The target was nucleoid-associated protein IBJ09_04145.

Target sequence: MLGNMMEKLQEMQQKMKESKERLDRLRIEAEAGNNAVKVVVNGNRDLKSIEIEPSMCLPERREELEDFIVIALNRALKQAEASWETEMRGNAGGLLSNMGV

Starting minibinder: DPQVEGYTRLGRHENQALYYSEEEDKLLLVLKAFGRRFYHRVPAEYADAVIDFFVAAMESGRYAAVAEEAEAAGFTDIAETYRLMAEEAAQ

Folding the sequences together gives this model.
Amino acid sequence: MLGNMMEKLQEMQQKMKESKERLDRLRIEAEAGNNAVKVVVNGNRDLKSIEIEPSMCLPERREELEDFIVIALNRALKQAEASWETEMRGNAGGLLSNMGV
Amino acid sequence: DPQVEGYTRLGRHENQALYYSEEEDKLLLVLKAFGRRFYHRVPAEYADAVIDFFVAAMESGRYAAVAEEAEAAGFTDIAETYRLMAEEAAQ
């Protein structure tokens, strides 16, 4: 029935919008190099901040700093992906629950 | 487009469109990748799955993740098309 299909679509759109809003509000922190670099992303993988220890801001430490930034960002983004996957499972309901672990 | 004759469009977003036919009681998921259109007709008993794929792709743009979801649910042709869309997006 067409009206029922439109309702199903609208309900899923609303669930996804609410999930996007929840993901926007998440604060996901990660670090590398014994807190030499700290980053914050949200659940939608938006980078919010990078904090760098001043002692890392020397020309001879440039490559080391770059490595810590990559490590911290990849850790944060992996956590953000897990959060998105959790929202997807919640929105899809029974279909995803039938897939198992 | 004669492929959508008899179908009413429920929604469209970028490279995908979703239709429904009351006469056939089927959904039609139209996906575009690499300048081609792919037409997936699915009985309405699977509407929740097809709508989930459409909305998840629309809201996230994560076509590879939606392809994995579709494959796990047994929608192999749809999954392959979302993989093509992911490949195009990576260009």

All structures and binding outcomes described here were computed predictions, not measurements.

## Round 1: p.Arg62Gln

The edit p.Arg62Gln, in a binder loop, ranked lower than the starting design. Arg62 had formed a salt bridge with target Glu81 and rested against target Trp84 and Arg45, despite sharing the latter's positive charge. With glutamine, the binder could not be placed reliably on the target, so the new contacts were unknown and the lost charge was only a possible cause. The starting design remained the running best.

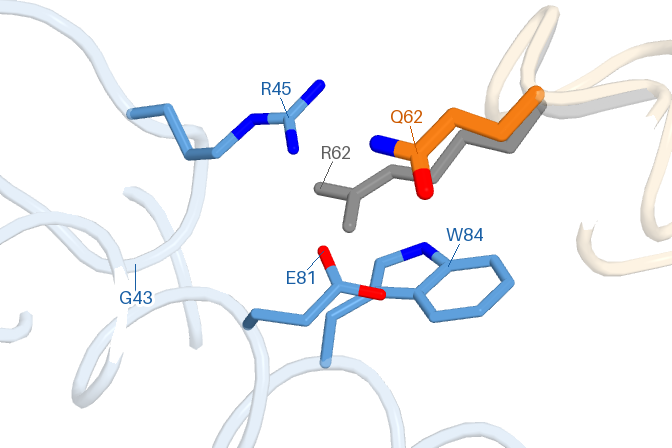
The edit p.Arg62Gln is laid onto the earlier design's pose, with the old side chain gray, the new one orange, and target Arg45, Glu81 and Trp84 blue. Throughout, dashed lines are the polar contacts of just the one model drawn; the text counts only contacts that most of the models share.

## Round 2: p.Ala56Leu

With p.Ala56Leu in its first helix, the binder was predicted to bind better. Alanine's methyl group had reached only target Met88, whereas leucine also met target Met16 and Trp84. The larger hydrophobic side chain probably filled space among these nonpolar residues and shielded them from water. The edit was carried forward.

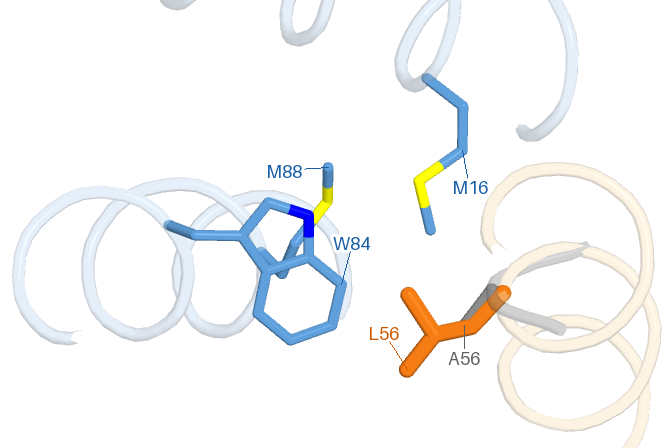
The edit p.Ala56Leu is shown with target Met16, Trp84 and Met88.

## Round 3: p.Arg62Asn

Back in the binder loop, p.Arg62Asn had a negative predicted effect and was dropped. Arginine had paired with target Glu81 and lain against target Trp84, but asparagine made no lasting contact. Being short and neutral, it apparently could replace neither arginine's reach nor its charge.

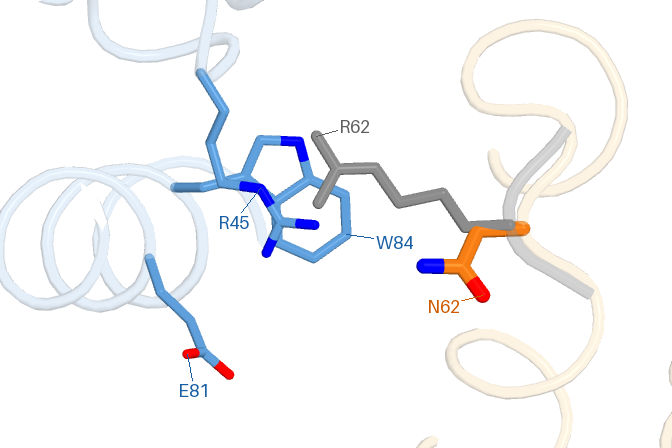
Target Arg45, Glu81 and Trp84 appear beside p.Arg62Asn.

## Round 4: p.Lys26Leu

The edit p.Lys26Leu, in the binder's third strand, ranked about level with the running best. Neither side chain was in steady contact with the target, which likely explains why exchanging a charge for a hydrophobic group mattered so little. Lys26 stayed.

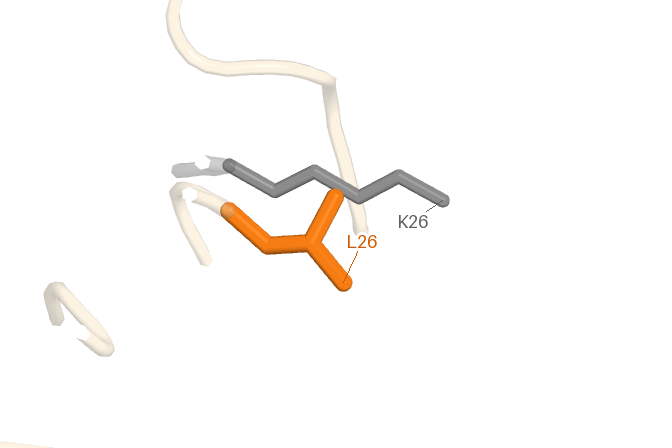
The edit p.Lys26Leu is shown with no target residue near enough to draw.

## Round 5: p.Asp52Lys

A charge reversal in the binder's first helix, p.Asp52Lys, was predicted to stabilize the complex. In the running best, aspartate had touched only target Ala92. Lysine kept that contact and added target Met12, without forming a salt bridge. Lysine carries its charge at the end of a long hydrocarbon stem, which may have suited these nonpolar neighbours better than a carboxylate held close to the backbone. Lys52 joined Leu56 in the running best.

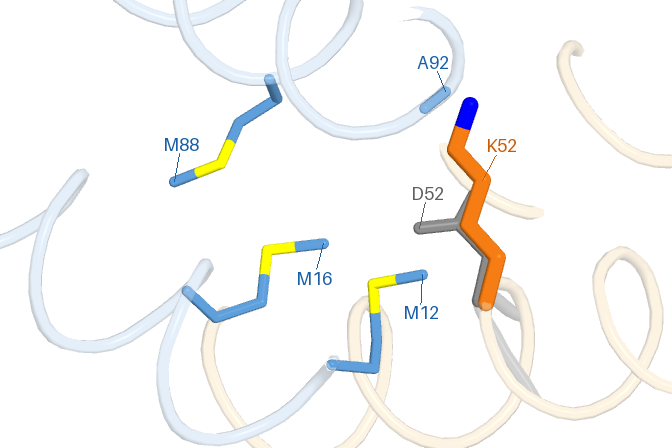
The edit p.Asp52Lys is drawn among target Met12, Met16, Met88 and Ala92.

## Round 6: p.Glu59Ser

Further along the same helix, the predicted effect of p.Glu59Ser was neutral. Glutamate had lain against target Met16 and made both a salt bridge and a backbone hydrogen bond with target Lys20, while serine only grazed Met16. Elsewhere, binder Ala49 gained contact with target Met99, and binder Lys52 with target Leu96. These gains may have offset the losses, or the salt bridge may have been worth little. Glu59 was retained.

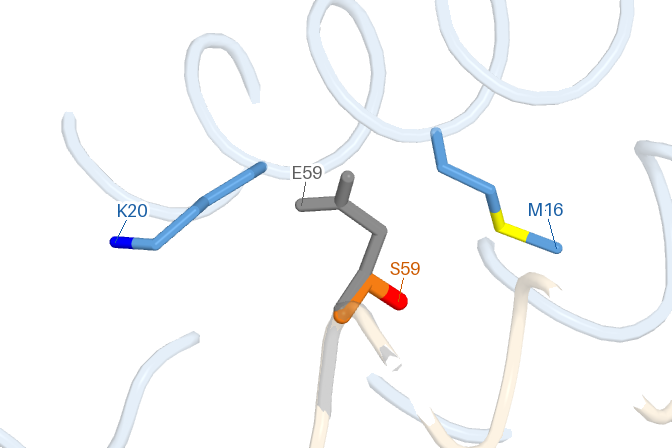
Target Met16 and Lys20 are shown with p.Glu59Ser.

## Round 7: p.Leu56Lys

The variant carrying p.Leu56Lys in the first helix was predicted to bind worse than the running best. Lysine preserved leucine's contacts with target Met16 and Met88 and added a hydrogen bond to the Met88 backbone, but it lost target Trp84. Since alanine had also ranked below leucine, the site seemed to prefer a side chain both sizeable and nonpolar. A hydrogen bond often fails to repay the cost of drawing a charge out of water. Leu56 stayed.

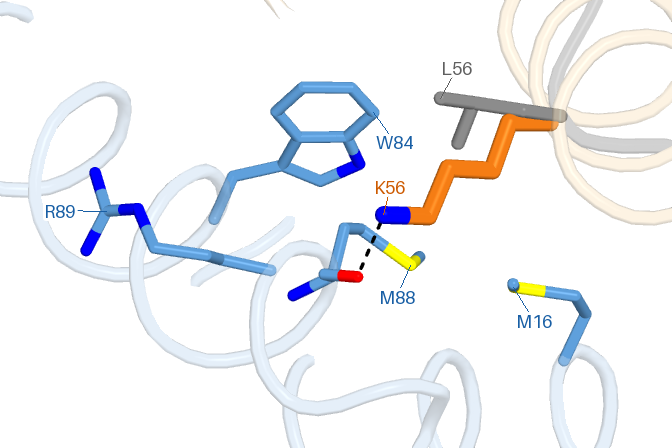
The edit p.Leu56Lys appears with target Met16, Trp84, Met88 and Arg89.

## Round 8: p.Arg62Leu

The loop edit p.Arg62Leu was predicted to destabilize the complex and was not kept. Leucine rested against target Arg45 and Trp84 and removed the like-charge pairing with Arg45, but it could not form arginine's salt bridge to target Glu81. Glutamine, asparagine and leucine had all ranked lower, suggesting that arginine's length and charge outweighed any repulsion in these designs.

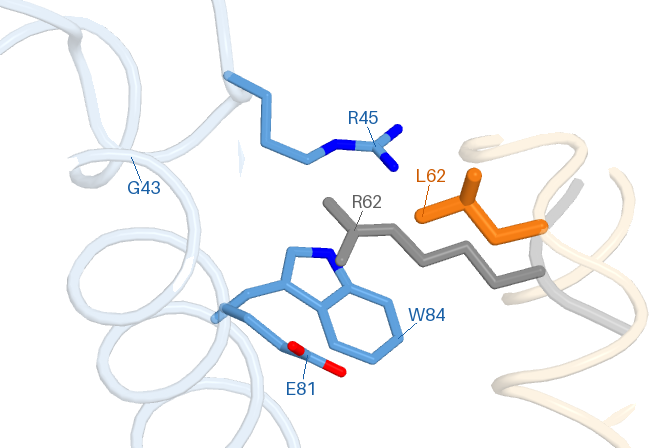
Target Arg45, Glu81 and Trp84 are drawn around p.Arg62Leu.

## Round 9: p.Ala65Phe

In the binder's second helix, p.Ala65Phe ranked higher than the running best. Alanine had touched only target Trp84, while the phenyl ring spread across target Trp84, Glu85, Met88 and Arg89. These residues line one face of a helix, where even the charged ones offer hydrocarbon stems for a ring to lie on. Binder Arg62 lost its salt bridge with target Glu81, but the broader packing apparently more than compensated. Phe65 was carried forward with Lys52 and Leu56.

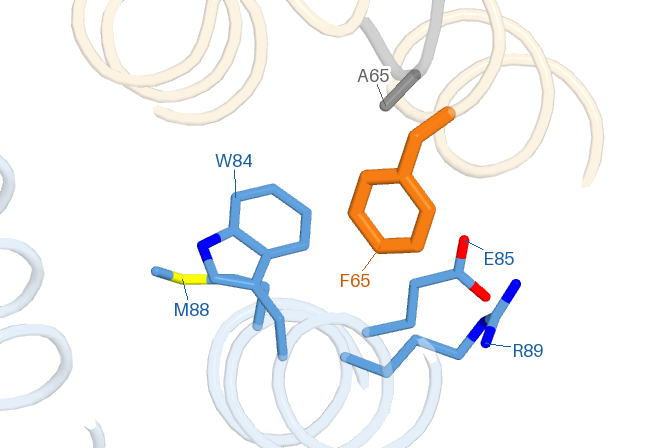
The edit p.Ala65Phe is shown with target Trp84, Glu85, Met88 and Arg89.

## Round 10: p.Val55Gln

Predicted binding was essentially unchanged by p.Val55Gln in the binder's first helix. Like valine, glutamine contacted target Met12, Gln13 and Met16, although binder Met58 lost touch with Gln13. This partly polar patch seemed to accept either side chain, and the running best kept Val55.

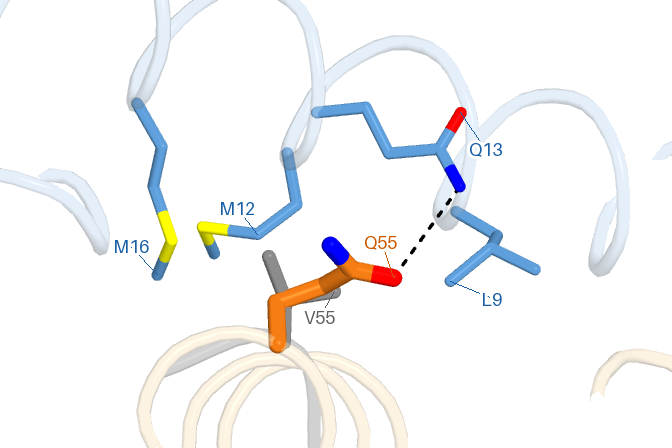
Target Leu9, Met12, Gln13 and Met16 appear with p.Val55Gln.

## Round 11: p.Phe65Met

With p.Phe65Met in the second helix, the design ranked far lower. Methionine held on to target Trp84 but gave up the ring's contacts with Glu85, Met88 and Arg89. Binder Lys52 also lost a hydrogen bond that it made to the backbone of target Met88 in the running best. The salt bridge from binder Arg62 to target Glu81 returned without rescuing the design. A slim, flexible chain was probably a poor substitute for a flat ring, and Phe65 stayed.

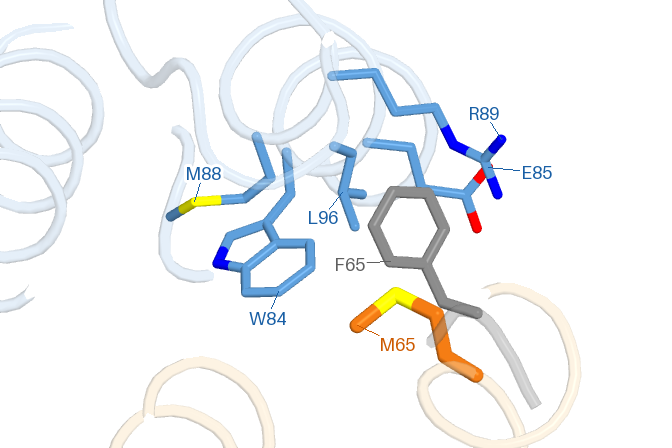
The edit p.Phe65Met is drawn with target Trp84, Glu85, Met88 and Arg89.

## Round 12: p.Ala73Tyr

Later in the second helix, p.Ala73Tyr was predicted to bind about as well as the running best. Alanine had only brushed target Leu96 and Met99, and tyrosine only brushed target Ala92. Binder Glu68 also came near the similarly charged target Glu85. The added ring seemed to find no surface to settle on, and the edit was left behind.

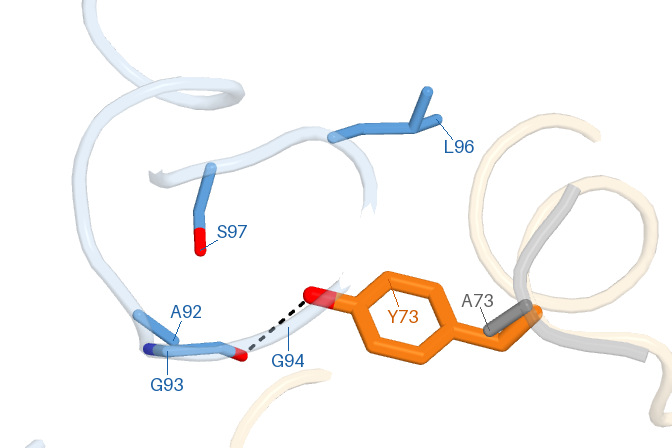
Target Ala92, Leu96 and Ser97 are shown near p.Ala73Tyr.

## Round 13: p.Lys52Leu

The first-helix edit p.Lys52Leu had no clear predicted effect. Leucine kept target Met12 and Ala92 and gained Leu96, while losing Met16 and the hydrogen bond to the Met88 backbone. Binder Glu59 picked up contact with target Met16, and binder Glu69 no longer lay against target Arg89. Because leucine matched lysine, the earlier gain over aspartate probably came from nonpolar packing or removal of the negative charge, with little need for a positive one. Lys52 was retained.

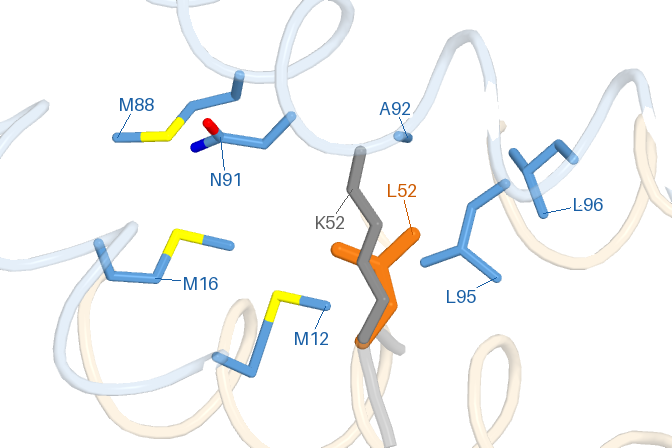
The edit p.Lys52Leu appears among target Met12, Met16, Met88, Ala92 and Leu96.

## Round 14: p.Phe65Val

The predicted effect of p.Phe65Val, in the second helix, was negative. Valine made only glancing contact with target Trp84, Glu85 and Arg89, and none with Met88. As with methionine, binder Arg62 regained its salt bridge and binder Lys52 lost its hydrogen bond. Valine was likely too short to cover the patch, though the contacts did not explain why methionine's drop had been larger. The running best was unchanged.

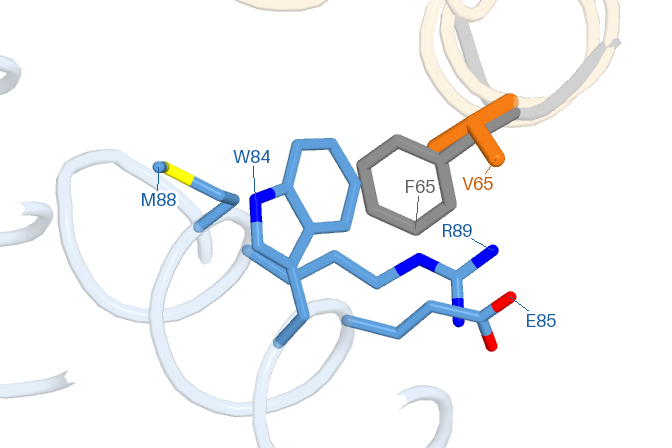
Target Trp84, Glu85, Met88 and Arg89 are drawn beside p.Phe65Val.

## Round 15: p.Glu22Gln

In the loop after the binder's second strand, p.Glu22Gln left the ranking about where it was. Glutamate had touched target Met1 and Leu2 and hydrogen-bonded to the Leu2 backbone, whereas glutamine kept only the Met1 contact. Chain ends are often mobile, so the lost interactions may have contributed little. The edit was not adopted.

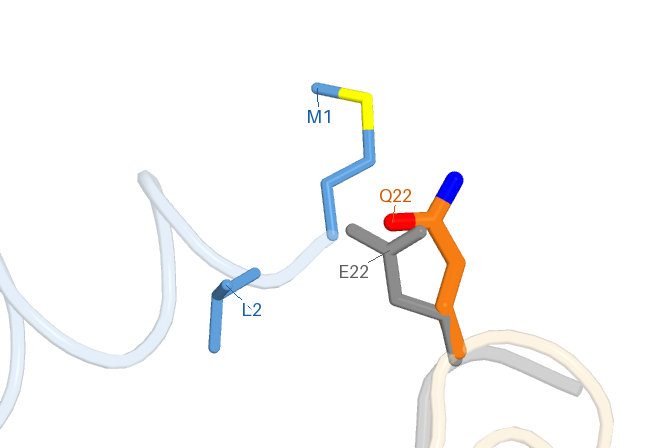
The edit p.Glu22Gln is shown with target Met1 and Leu2.

## Round 16: p.Ile51Leu

An exchange of isomers in the first helix, p.Ile51Leu, was predicted to leave the complex about as stable as before. Both side chains sat against target Lys8, Leu9 and Met12. Binder Lys52, Val55 and Leu56 gained contact with target Leu95, while Lys52 lost target Ala92 and its hydrogen bond to target Met88. The rearrangement looked like an even trade, and Ile51 stayed.

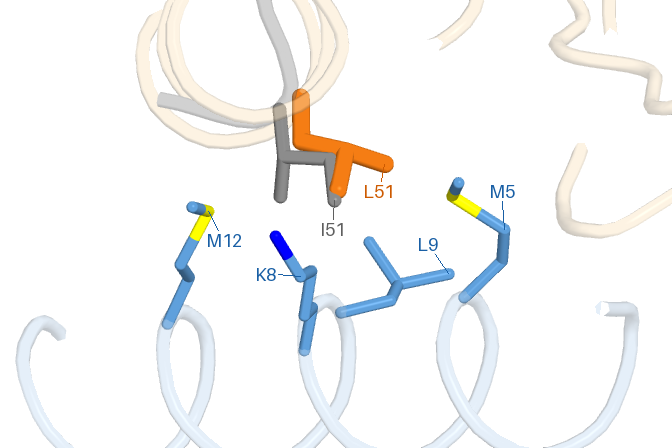
Target Met5, Lys8, Leu9 and Met12 appear around p.Ile51Leu.

## Round 17: p.Phe65Trp

With p.Phe65Trp in its second helix, the binder was predicted to bind worse. Tryptophan covered the same target residues as phenylalanine and added a hydrogen bond to target Glu85, and binder Arg62 again paired with target Glu81. However, binder Lys52 lost its hydrogen bond, and target Arg89 lost both its salt bridge with binder Glu68 and its packing with binder Glu69. The larger ring may have disturbed its neighbours by more than its own contacts could repay. Phe65 was kept.

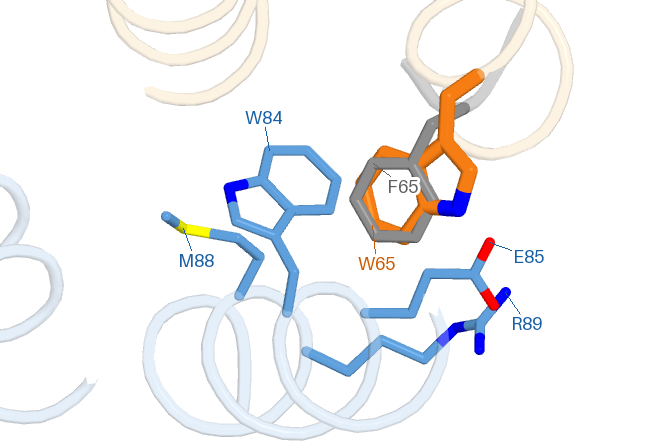
The edit p.Phe65Trp is shown with target Trp84, Glu85, Met88 and Arg89.

## The overall best design

The best design combined p.Asp52Lys, p.Ala56Leu and p.Ala65Phe. It ranked far higher than the start, and its interface was predicted with confidence.

Final sequence: DPQVEGYTRLGRHENQALYYSEEEDKLLLVLKAFGRRFYHRVPAEYADAVIKFFVLAMESGRYAFVAEEAEAAGFTDIAETYRLMAEEAAQ

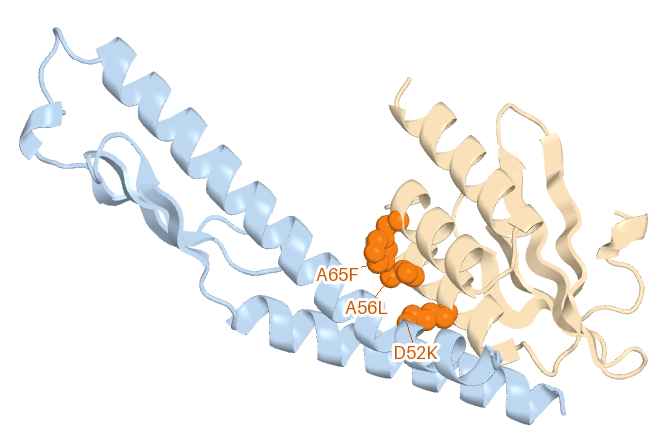
The whole final complex is shown with the target pale blue, the binder pale orange, and the side chains from p.Asp52Lys, p.Ala56Leu and p.Ala65Phe as orange spheres.

The predictions favored a binder that covered this target's methionine-rich helices with well-fitted nonpolar groups. Binder Ile51, Lys52, Phe54, Val55 and Leu56 formed the centre of the interface, facing target Leu9, Met12, Met16 and Met88. Binder Thr8, Leu10, Tyr20 and Leu27 covered the start of the target chain, though they were never varied.

At binder position 56, the predictions preferred hydrophobic leucine to a small or charged residue. Position 52 suited a side chain with a substantial hydrocarbon portion, whether lysine or leucine. Position 65 favored phenylalanine against target Trp84, Glu85, Met88 and Arg89, with acidic binder residues nearby to pair with Arg89. Arginine was preferred at position 62, although its alternatives were all compared before Phe65 was introduced and the Glu81 salt bridge was lost. The edits at binder positions 22, 26, 51, 55, 59 and 73 made little difference.

The predictions argued against aspartate at 52, alanine or lysine at 56, shorter neutral residues at 62, and either a nonaromatic side chain or the bulkier tryptophan at 65. An added hydrogen bond at 56 or 65 was not enough when nearby packing was lost.